# Antibody substitutions against Enterococcus acylphosphatase

The target is acylphosphatase from Enterococcus: MSQAVVKYRMNVAGVVQGVGFRYMTKILADELGINGTVKNEMDGSVTIEAVGNYQDMSLFIERVKASPAPYGRVDKFQIEKDTTIPDYTKFKVTY

The starting antibody Fv, numbered sequentially along each chain: VH: QVQLVQSGAEVKKPGSSVKVSCKASGYTDDVQVYNWVRQAPGQGLEWMGRILTVLDGADYNGKFKGRVTITADKSTSTAYMELSSLRSEDTAVYYCARTDDRLRGPAYWGQGTLVTVSS VL: DIVMTQTPLSLPVTPGEPASISCRSSKSLVNSNGIRYLYWYLQKPGQSPQLLIYQASKRVSGVPDRFSGSGSGTDFTLKISRVEAEDVGVYYCAQGLEYPLTFGGGTKVEIK

Backbone model:
Amino acid sequence: MSQAVVKYRMNVAGVVQGVGFRYMTKILADELGINGTVKNEMDGSVTIEAVGNYQDMSLFIERVKASPAPYGRVDKFQIEKDTTIPDYTKFKVTY
Amino acid sequence: QVQLVQSGAEVKKPGSSVKVSCKASGYTDDVQVYNWVRQAPGQGLEWMGRILTVLDGADYNGKFKGRVTITADKSTSTAYMELSSLRSEDTAVYYCARTDDRLRGPAYWGQGTLVTVSS
Amino acid sequence: DIVMTQTPLSLPVTPGEPASISCRSSKSLVNSNGIRYLYWYLQKPGQSPQLLIYQASKRVSGVPDRFSGSGSGTDFTLKISRVEAEDVGVYYCAQGLEYPLTFGGGTKVEIK
Repeated sequence: MSQAVVKYRMNVAGVVQGVGFRYMTKILADELGINGTVKNEMDGSVTIEAVGNYQDMSLFIERVKASPAPYGRVDKFQIEKDTTIPDYTKFKVTY
Repeated sequence: QVQLVQSGAEVKKPGSSVKVSCKASGYTDDVQVYNWVRQAPGQGLEWMGRILTVLDGADYNGKFKGRVTITADKSTSTAYMELSSLRSEDTAVYYCARTDDRLRGPAYWGQGTLVTVSS
Repeated sequence: DIVMTQTPLSLPVTPGEPASISCRSSKSLVNSNGIRYLYWYLQKPGQSPQLLIYQASKRVSGVPDRFSGSGSGTDFTLKISRVEAEDVGVYYCAQGLEYPLTFGGGTKVEIK
């Protein structure tokens, strides 16, 4: 009901590097009004920090888990609420 | 591979509440998405809301705002939908449906729960 | 809310003949990632809905290849190349792009 801001950290594994996953995650985030970051990890996973309202976040989580990239595949999905995530004002791909 | 079993049919009086359960069996993961959809006799399908099991709260169809409460118990793989202040037009079959990530939408449906609201 | 308009409302068919059902949305169902959030369900008499087609054109495993979906943007079609007796029931299109999820009004397919 309220536009409460929620903050989540996600880590996804599978076919998530080399398939446009970070780029498509940014496109999805911008479409939904989610702020945060997405980056590749050395172990082949992708980490996402996300900030937004509850309704936009619920849709974002669902679509990331289903892979925003057409040729990506999420085999493992870990998520936790993390109130220490900064109040980002945009969504960025980081390195 | 996922099976959804709903609680049995109920007959209710106007003004009361009903709570329908939906228990999932088979493969489960850390995030589960349960949708609730109803169908009045001879009518089409109407989405009521959904819950992602990792979130504190649910998304609701604005038509039901204030009357529907959707919850889930991850430890028992069970979702619940409670509809309050029942009216005769709430007589319907209530379905739970679970999203499949590869299909990107509600793919596995429960058997339905008939709720009859009559005086 | 995205409005889903199905036509026809009733579709009597002769067995072995083709059938075609149209679904139109008030807003494009293609998200910014190119994914089409359009689904087709069949509700056979006395049964729960079952998903037939996802992403506008992809058949769920076990759905016969006589069912095909097509379309993009706001205009979508489900075709049954040769209708069989077990295909009777009410067909619904649905969108999954935005919440609330919304369904078309249904198309009752029956043997004439």

All structures and binding effects here come from computation, not measurement.

## Light-chain R36T

How does light-chain R36T affect the bound state?

Prediction: It is greatly stabilised, and this mutant becomes the best design so far.

Neither arginine nor threonine at this CDR-L1 position holds a steady target contact, and nearby light-chain Asn33 stops packing against target Met24. The contacts do not explain the gain.

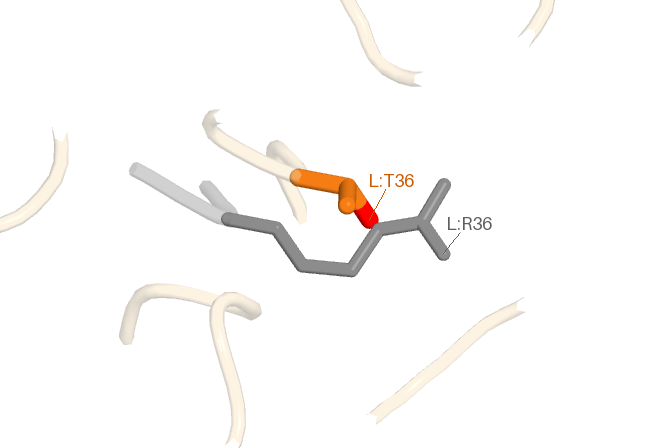
Light-chain R36T, with no target residue near enough to draw; close-ups show old side chains in gray, new ones in orange and target residues in blue. Throughout, dashed lines are the polar contacts of just the one model drawn; a bond that most other predictions lack is treated as absent in the text.

## Heavy-chain V31Y

If heavy-chain V31Y is made, does binding suffer?

Prediction: Yes, severely.

In CDR-H1, Val31 packs against target Lys65 and Phe77, and its backbone hydrogen-bonds to Lys65. The mutant has no reliable pose. A tyrosine ring may be too bulky for a spot that suits compact valine.

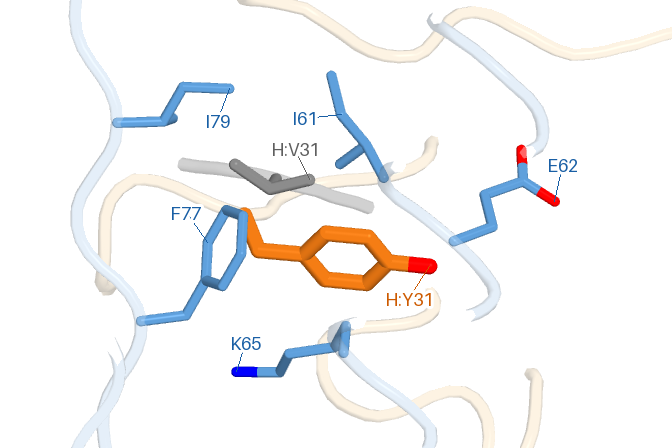
Heavy-chain V31Y beside target Ile61, Glu62, Lys65, Phe77 and Ile79.

## Heavy-chain V31Y and R104M

Are heavy-chain V31Y and R104M together likely to strengthen binding?

Prediction: No, they probably weaken it greatly.

Here Tyr31 packs against target Ile61, Lys65 and Phe77, but valine's backbone hydrogen bond to Lys65 is gone, as is the salt bridge from heavy-chain Asp29. In CDR-H3, methionine keeps Arg104's packing on target Ala66 but loses its hydrogen bonds to the Ala66 and Ser67 backbone. V31Y is unfavourable alone, so methionine's share is unclear.

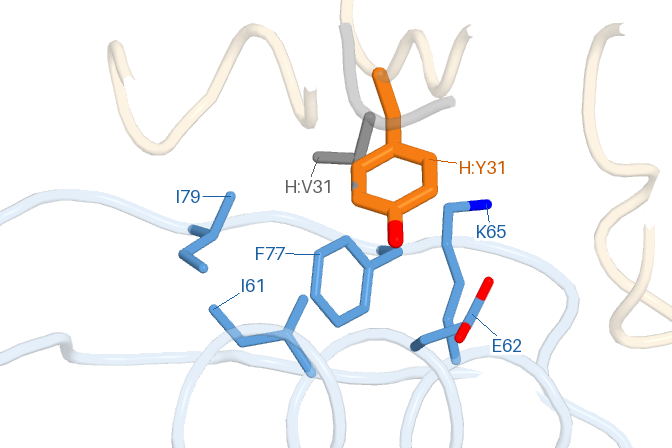
Heavy-chain V31Y among target Ile61, Glu62, Lys65, Phe77 and Ile79.

## Heavy-chain R104K with light-chain Y99D

Is a colleague right that heavy-chain R104K with light-chain Y99D binds more poorly than the best design so far?

Prediction: Yes, far more poorly.

No dependable pose emerges. Lysine retains the charge of heavy-chain Arg104, whereas aspartate removes a CDR-L3 ring that packs on target Leu59 and hydrogen-bonds to Glu62. Repulsion from Glu62 is plausible, though neither substitution is isolated.

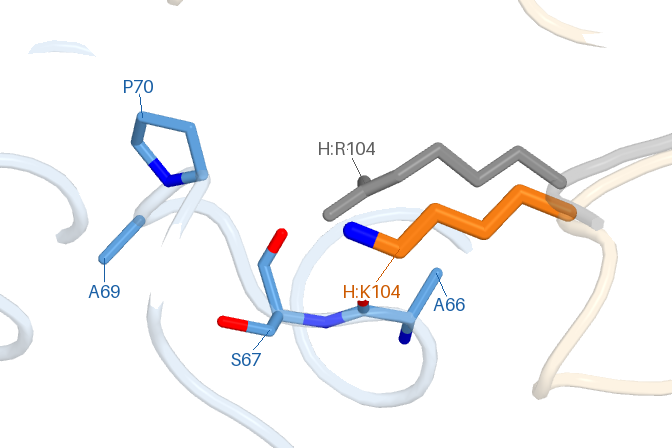
Heavy-chain R104K, overlaid on the earlier pose, near target Ala66, Ser67, Ala69 and Pro70.

## Heavy-chain T99D with light-chain Y99S

What do heavy-chain T99D and light-chain Y99S do to the bound state?

Prediction: They strongly destabilise it.

Heavy-chain Thr99, in CDR-H3, only grazes target Glu62, so aspartate could bring like charges together. Serine keeps a hydroxyl but lacks light-chain Tyr99's reach and packing surface. The pose is uncertain, and either change could be responsible.

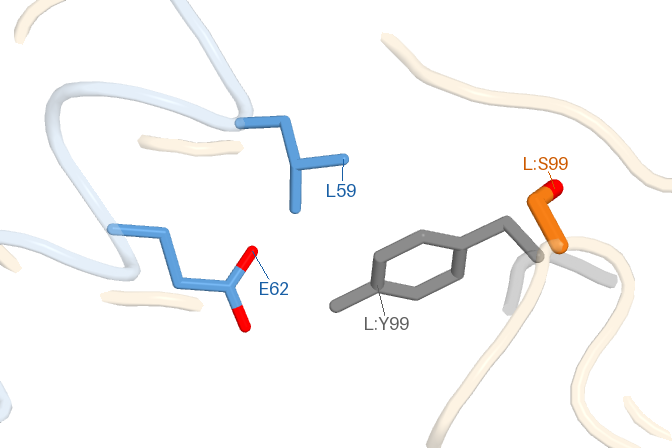
Light-chain Y99S, overlaid on the earlier pose, near target Leu59 and Glu62.

## Heavy-chain D101F

Would binding suffer with heavy-chain D101F?

Prediction: Yes, considerably.

Asp101 in CDR-H3 lies against target Lys65 and Ala66 and forms a salt bridge with Lys65. Phenylalanine cannot pair with that charge, and the mutant finds no convincing pose. A small acidic side chain appears to suit this site.

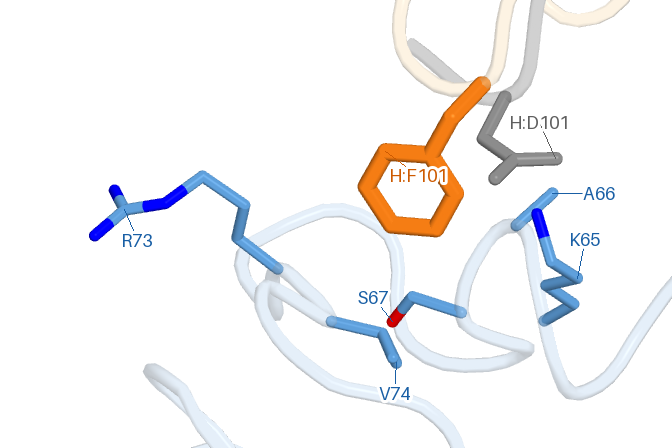
Heavy-chain D101F, overlaid on the earlier pose, near target Lys65, Ala66, Ser67, Arg73 and Val74.

## Light-chain Y99W

Is light-chain Y99W likely to tighten binding?

Prediction: No, it probably loosens it a great deal.

Tryptophan is still aromatic, but it is larger and lacks the hydroxyl that tyrosine can offer target Glu62. No reliable pose is found. This lone substitution suggests that the site by target Leu59 and Glu62 needs tyrosine's particular shape and polarity.

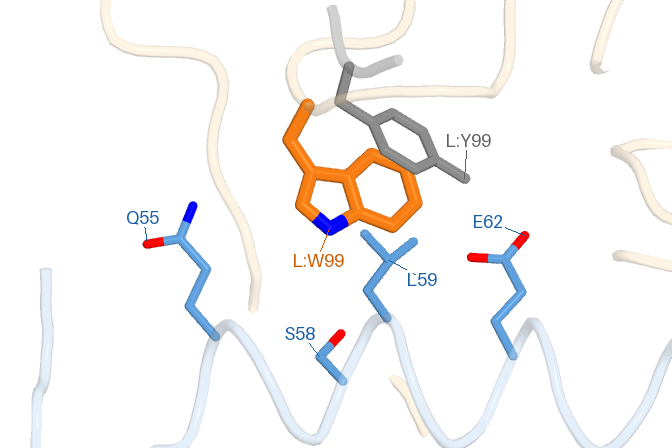
Light-chain Y99W beside target Gln55, Ser58, Leu59 and Glu62.

## Light-chain N33G and Y99R

Is it true that light-chain N33G with Y99R binds less well than the best design so far?

Prediction: Yes, much less well.

Glycine removes the CDR-L1 side chain that hydrogen-bonds to the backbone of target Pro68. Arginine could in principle pair with target Glu62, but it gives up tyrosine's ring against Leu59. The pose is unresolved, and the two effects cannot be separated.

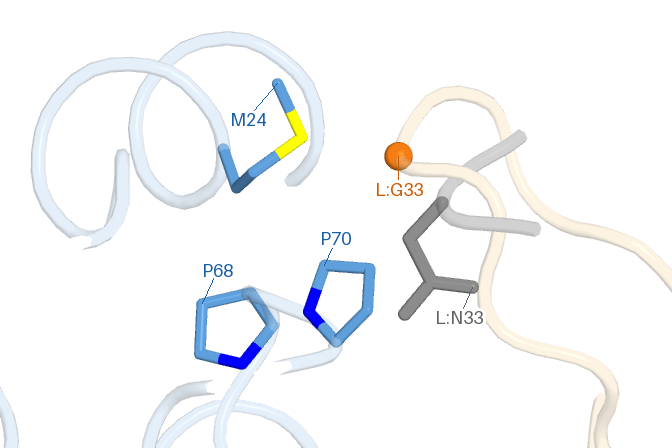
Light-chain N33G near target Met24, Pro68 and Pro70.

## Heavy-chain L52P, V54M and A58N

How would you describe the effect of heavy-chain L52P, V54M and A58N on the bound state?

Prediction: It is heavily destabilised.

All three lie in CDR-H2. Leu52 packs against target Ser58, Ile61 and Glu62, Val54 rests on target Ile79, and Ala58 has no steady contact. The mutant yields no trustworthy pose. Proline may distort the loop, or the longer replacements may crowd it.

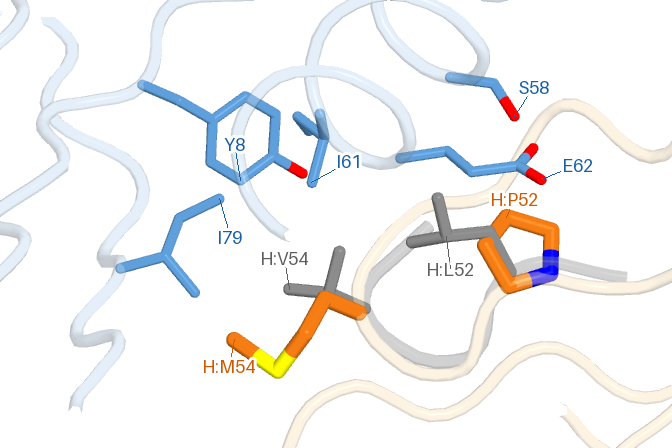
Heavy-chain L52P and V54M, overlaid on the earlier pose, near target Tyr8, Ser58, Ile61, Glu62 and Ile79.

## Heavy-chain L52M and D101Y with light-chain Y37G

If heavy-chain L52M and D101Y are combined with light-chain Y37G, does binding suffer?

Prediction: Yes, badly.

Heavy-chain Met52 preserves leucine's contacts. Heavy-chain Tyr101 packs on target Glu62 and Lys65 but forfeits the salt bridge, while glycine removes light-chain Tyr37's packing against target Arg63. Heavy-chain Val31 also loses its backbone hydrogen bond. These losses plausibly outweigh new contacts from CDR-H2 to target Tyr8 and Met57.

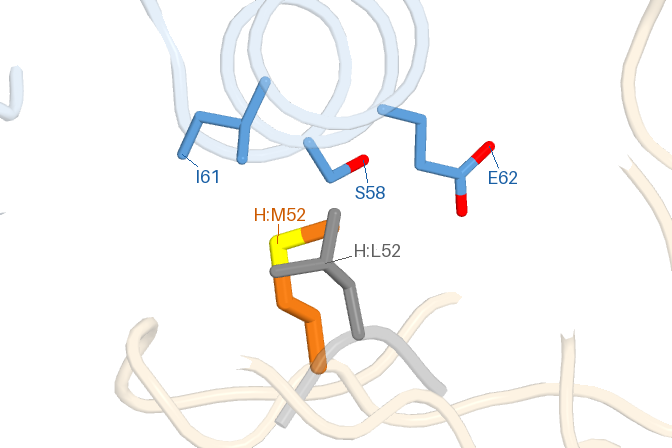
Heavy-chain L52M beside target Ser58, Ile61 and Glu62.

## Heavy-chain V31T and R50T with light-chain S32P

Should heavy-chain V31T and R50T with light-chain S32P strengthen binding?

Prediction: No, they probably weaken it sharply.

The antibody adopts a different pose. Heavy-chain Thr31 leaves target Lys65 and Phe77, merely brushing Ser58, Leu59 and Glu62. In CDR-H2, Arg50's salt bridge to target Glu62 and hydrogen bond to Ser58 give way to threonine packing on Tyr54. Light-chain Pro32 loses serine's hydrogen bond to target Glu31. Removing several anchors together may explain the shift.

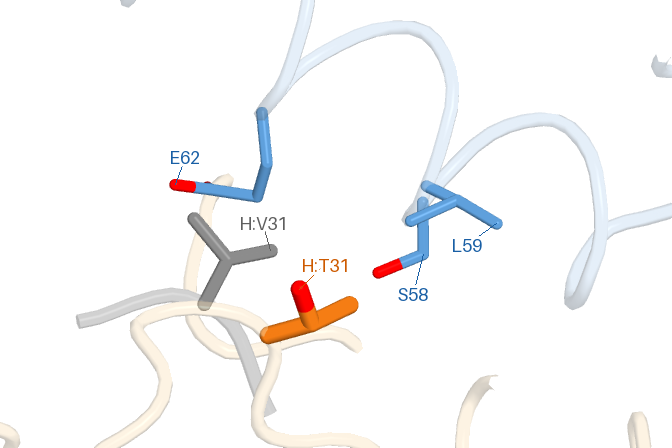
Heavy-chain V31T, with the old binder overlaid on the new pose, near target Ser58, Leu59 and Glu62.

## Heavy-chain L52R and D59I with light-chain S32L

A colleague expects heavy-chain L52R and D59I with light-chain S32L to bind more poorly than the best design so far. Do you agree?

Prediction: Yes, and by a wide margin.

No pose is well supported. Arginine brings charge to where heavy-chain Leu52 packs on target Ile61, and leucine lacks the hydroxyl that light-chain Ser32 can offer target Glu31. Heavy-chain Asp59 only skims target Gln55 and Ser58. Any of the three could contribute.

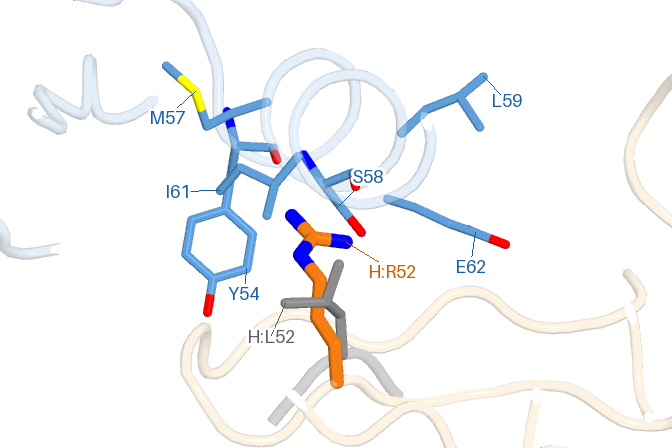
Heavy-chain L52R, overlaid on the earlier pose, near target Tyr54, Met57, Ser58, Leu59, Ile61 and Glu62.

## Light-chain G96H and Y99T

How do light-chain G96H and Y99T affect the bound state?

Prediction: It is destabilised.

In CDR-L3, His96 keeps glycine's backbone hydrogen bond to target Arg63. Thr99 makes no lasting contact, giving up tyrosine's hold on target Leu59 and Glu62. That loss is the likelier cause, although histidine is not tested alone.

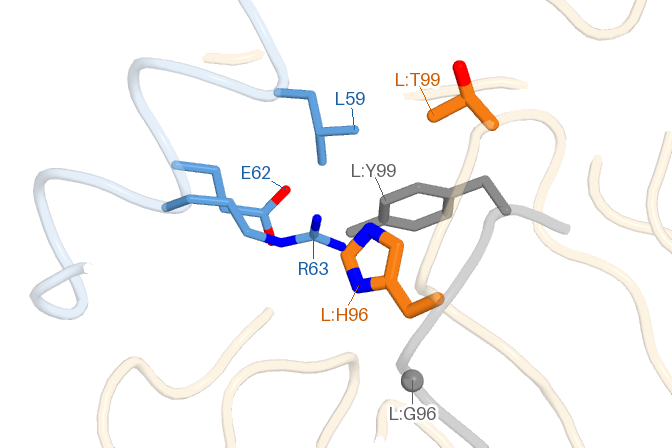
Light-chain G96H and Y99T beside target Leu59, Glu62 and Arg63.

## Heavy-chain D29E, L55M and R104K

Would heavy-chain D29E, L55M and R104K impair binding?

Prediction: Yes, greatly.

Each substitution is chemically conservative, yet no reliable pose results. Glutamate lengthens the CDR-H1 side chain that pairs with target Lys65. Methionine replaces branched Leu55, which nestles against target Tyr8, Tyr54, Ser58 and Ile61. Lysine offers fewer hydrogen-bond donors than Arg104. Geometry may matter, but the cause remains open.

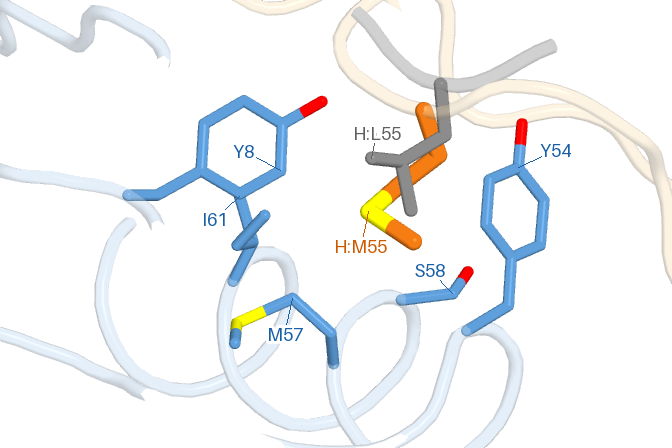
Heavy-chain L55M, overlaid on the earlier pose, near target Tyr8, Tyr54, Met57, Ser58 and Ile61.

## Heavy-chain R104K with light-chain L97Y

Is heavy-chain R104K with light-chain L97Y likely to strengthen binding?

Prediction: Yes, likely. Both substitutions join the best design so far.

Heavy-chain Lys104 keeps the hydrogen bonds to the backbone of target Ala66 and Ser67, though not the Ala66 packing. In CDR-L3, Tyr97 retains leucine's backbone bond to target Arg63 and adds a hydrogen bond to Glu31. Light-chain Ser32 now packs on target Glu31 and bonds to it through its backbone, and heavy-chain Arg102 gains a salt bridge with target Asp75.

The added polar contacts may explain the gain, though neither substitution is isolated. Lysine is evidently tolerated here, suggesting that its partners drive the earlier losses.

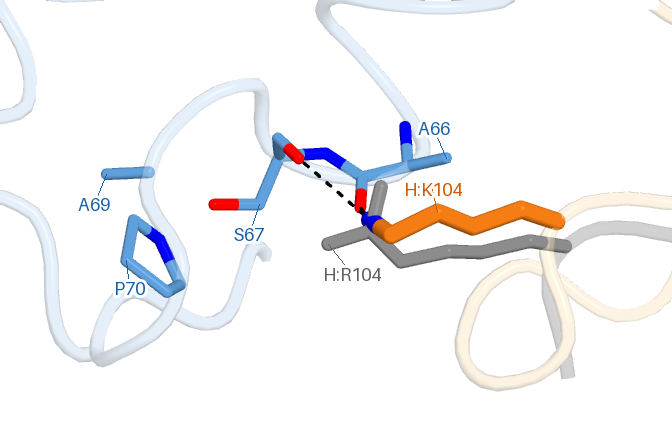
Heavy-chain R104K beside target Ala66, Ser67, Ala69 and Pro70.

## Heavy-chain T99Y and G105A with light-chain E98T

Is a colleague right that heavy-chain T99Y and G105A with light-chain E98T bind more poorly than the best design so far?

Prediction: No, this mutant binds more strongly, and all three substitutions are carried forward.

Heavy-chain Tyr99 packs against target Glu62, which threonine only grazes, and light-chain Tyr99 now packs there too. Heavy-chain Ala105 has no steady contact, like the glycine it replaces, and light-chain position 98 still just brushes target Arg63. Heavy-chain Val33 loses its Glu62 packing, and light-chain Asn33 its bond to target Pro68. Aromatic packing around Glu62 is a plausible but unproven reason for the gain.

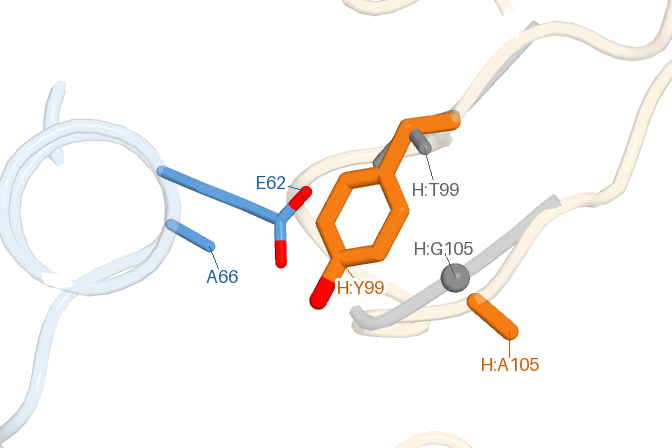
Heavy-chain T99Y and G105A near target Glu62 and Ala66.

## Heavy-chain D59W with light-chain Y97A and Y99H

What happens to the bound state with heavy-chain D59W and light-chain Y97A and Y99H?

Prediction: It is markedly destabilised.

Heavy-chain Trp59 trades aspartate's hydrogen bond to target Ser58 for packing on Gln55. Light-chain Ala97 keeps the backbone bond to target Arg63 but loses Glu31. Light-chain His99 still rests on target Leu59 but no longer engages Glu62. The lost hydrogen bonds probably outweigh those gained by heavy-chain Arg50 and light-chain Ser32.

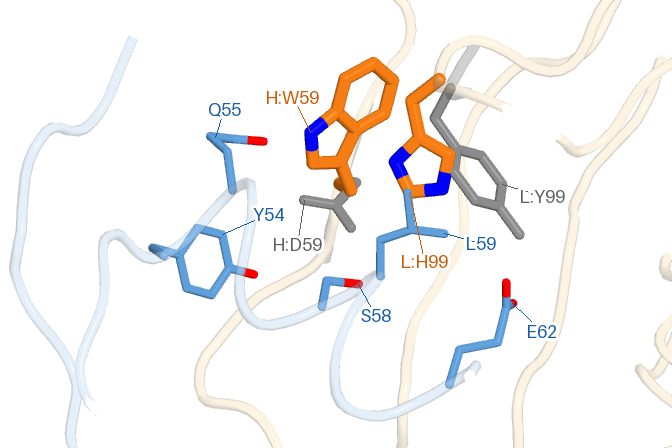
Heavy-chain D59W and light-chain Y99H near target Tyr54, Gln55, Ser58, Leu59 and Glu62.

## Heavy-chain Y99T with light-chain S32A

If heavy-chain Y99T and light-chain S32A are made, does binding suffer?

Prediction: Yes, substantially.

Light-chain Ala32 keeps serine's packing and backbone bond with target Glu31. Heavy-chain Thr99 again only grazes target Glu62. Light-chain Tyr99 stops packing there, although heavy-chain Val33 resumes, and heavy-chain Arg102 no longer packs on target Arg73. This fits a role for the heavy-chain tyrosine, without excluding a cost from alanine.

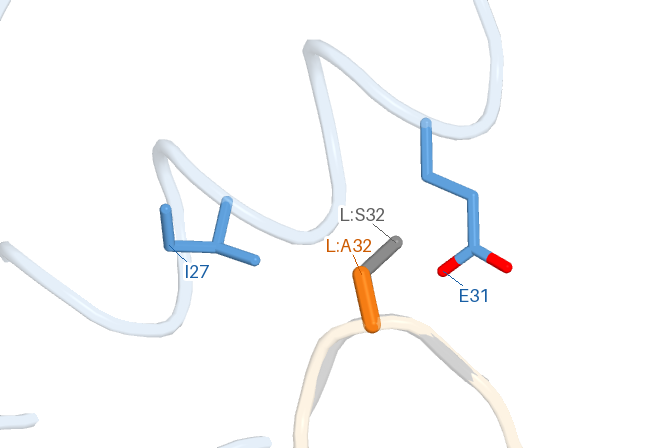
Light-chain S32A beside target Ile27 and Glu31.

## The final design

The best design overall carries heavy-chain T99Y, R104K and G105A with light-chain R36T, L97Y and E98T. It is predicted to bind far better than the starting antibody, with a confidently modelled interface.

Its sequence is: VH: QVQLVQSGAEVKKPGSSVKVSCKASGYTDDVQVYNWVRQAPGQGLEWMGRILTVLDGADYNGKFKGRVTITADKSTSTAYMELSSLRSEDTAVYYCARYDDRLKAPAYWGQGTLVTVSS VL: DIVMTQTPLSLPVTPGEPASISCRSSKSLVNSNGITYLYWYLQKPGQSPQLLIYQASKRVSGVPDRFSGSGSGTDFTLKISRVEAEDVGVYYCAQGYTYPLTFGGGTKVEIK

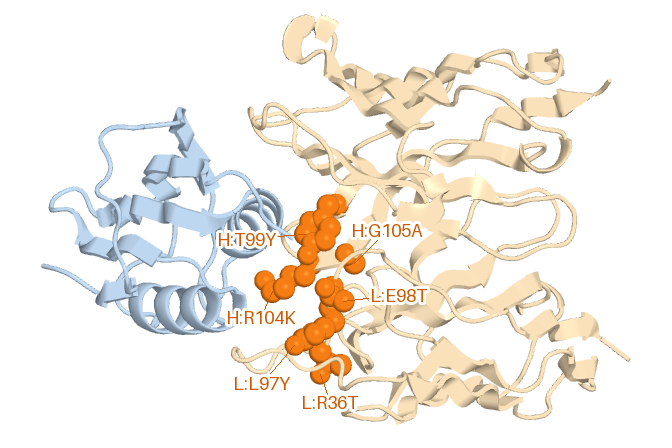
The final complex, with the target in pale blue, the binder in pale orange and side chains that differ from the start as orange spheres.

## What this target wants from a binder

The predictions favour a binder centred on the target helix that carries Ser58, Glu62, Arg63 and Lys65. Target Glu62 takes a salt bridge from heavy-chain Arg50 and tyrosine packing from position 99 of both chains, with the light-chain tyrosine also hydrogen-bonding to it. Target Lys65 pairs with acidic heavy-chain Asp29 and Asp101, while Arg63 is held by light-chain Tyr37 and the CDR-L3 backbone.

Compact hydrophobic side chains at heavy-chain positions 31, 52, 54 and 55 cover target Tyr8, Ile61, Phe77 and Ile79. At the edges, the models favour light-chain Tyr97 and Ser32 at target Glu31, heavy-chain Arg102 at target Asp75, and lysine or arginine at heavy-chain 104 for the target's Ala66 and Ser67 backbone. Threonine is preferred to arginine at light-chain 36, for reasons the contacts do not reveal.

The clearest things to avoid, each predicted to be harmful alone, are tyrosine at heavy-chain 31, phenylalanine at heavy-chain 101 and tryptophan at light-chain 99. Every mutant replacing light-chain Tyr99, light-chain Ser32 or heavy-chain Leu52 is predicted to bind less well, though nearly all carry other substitutions too.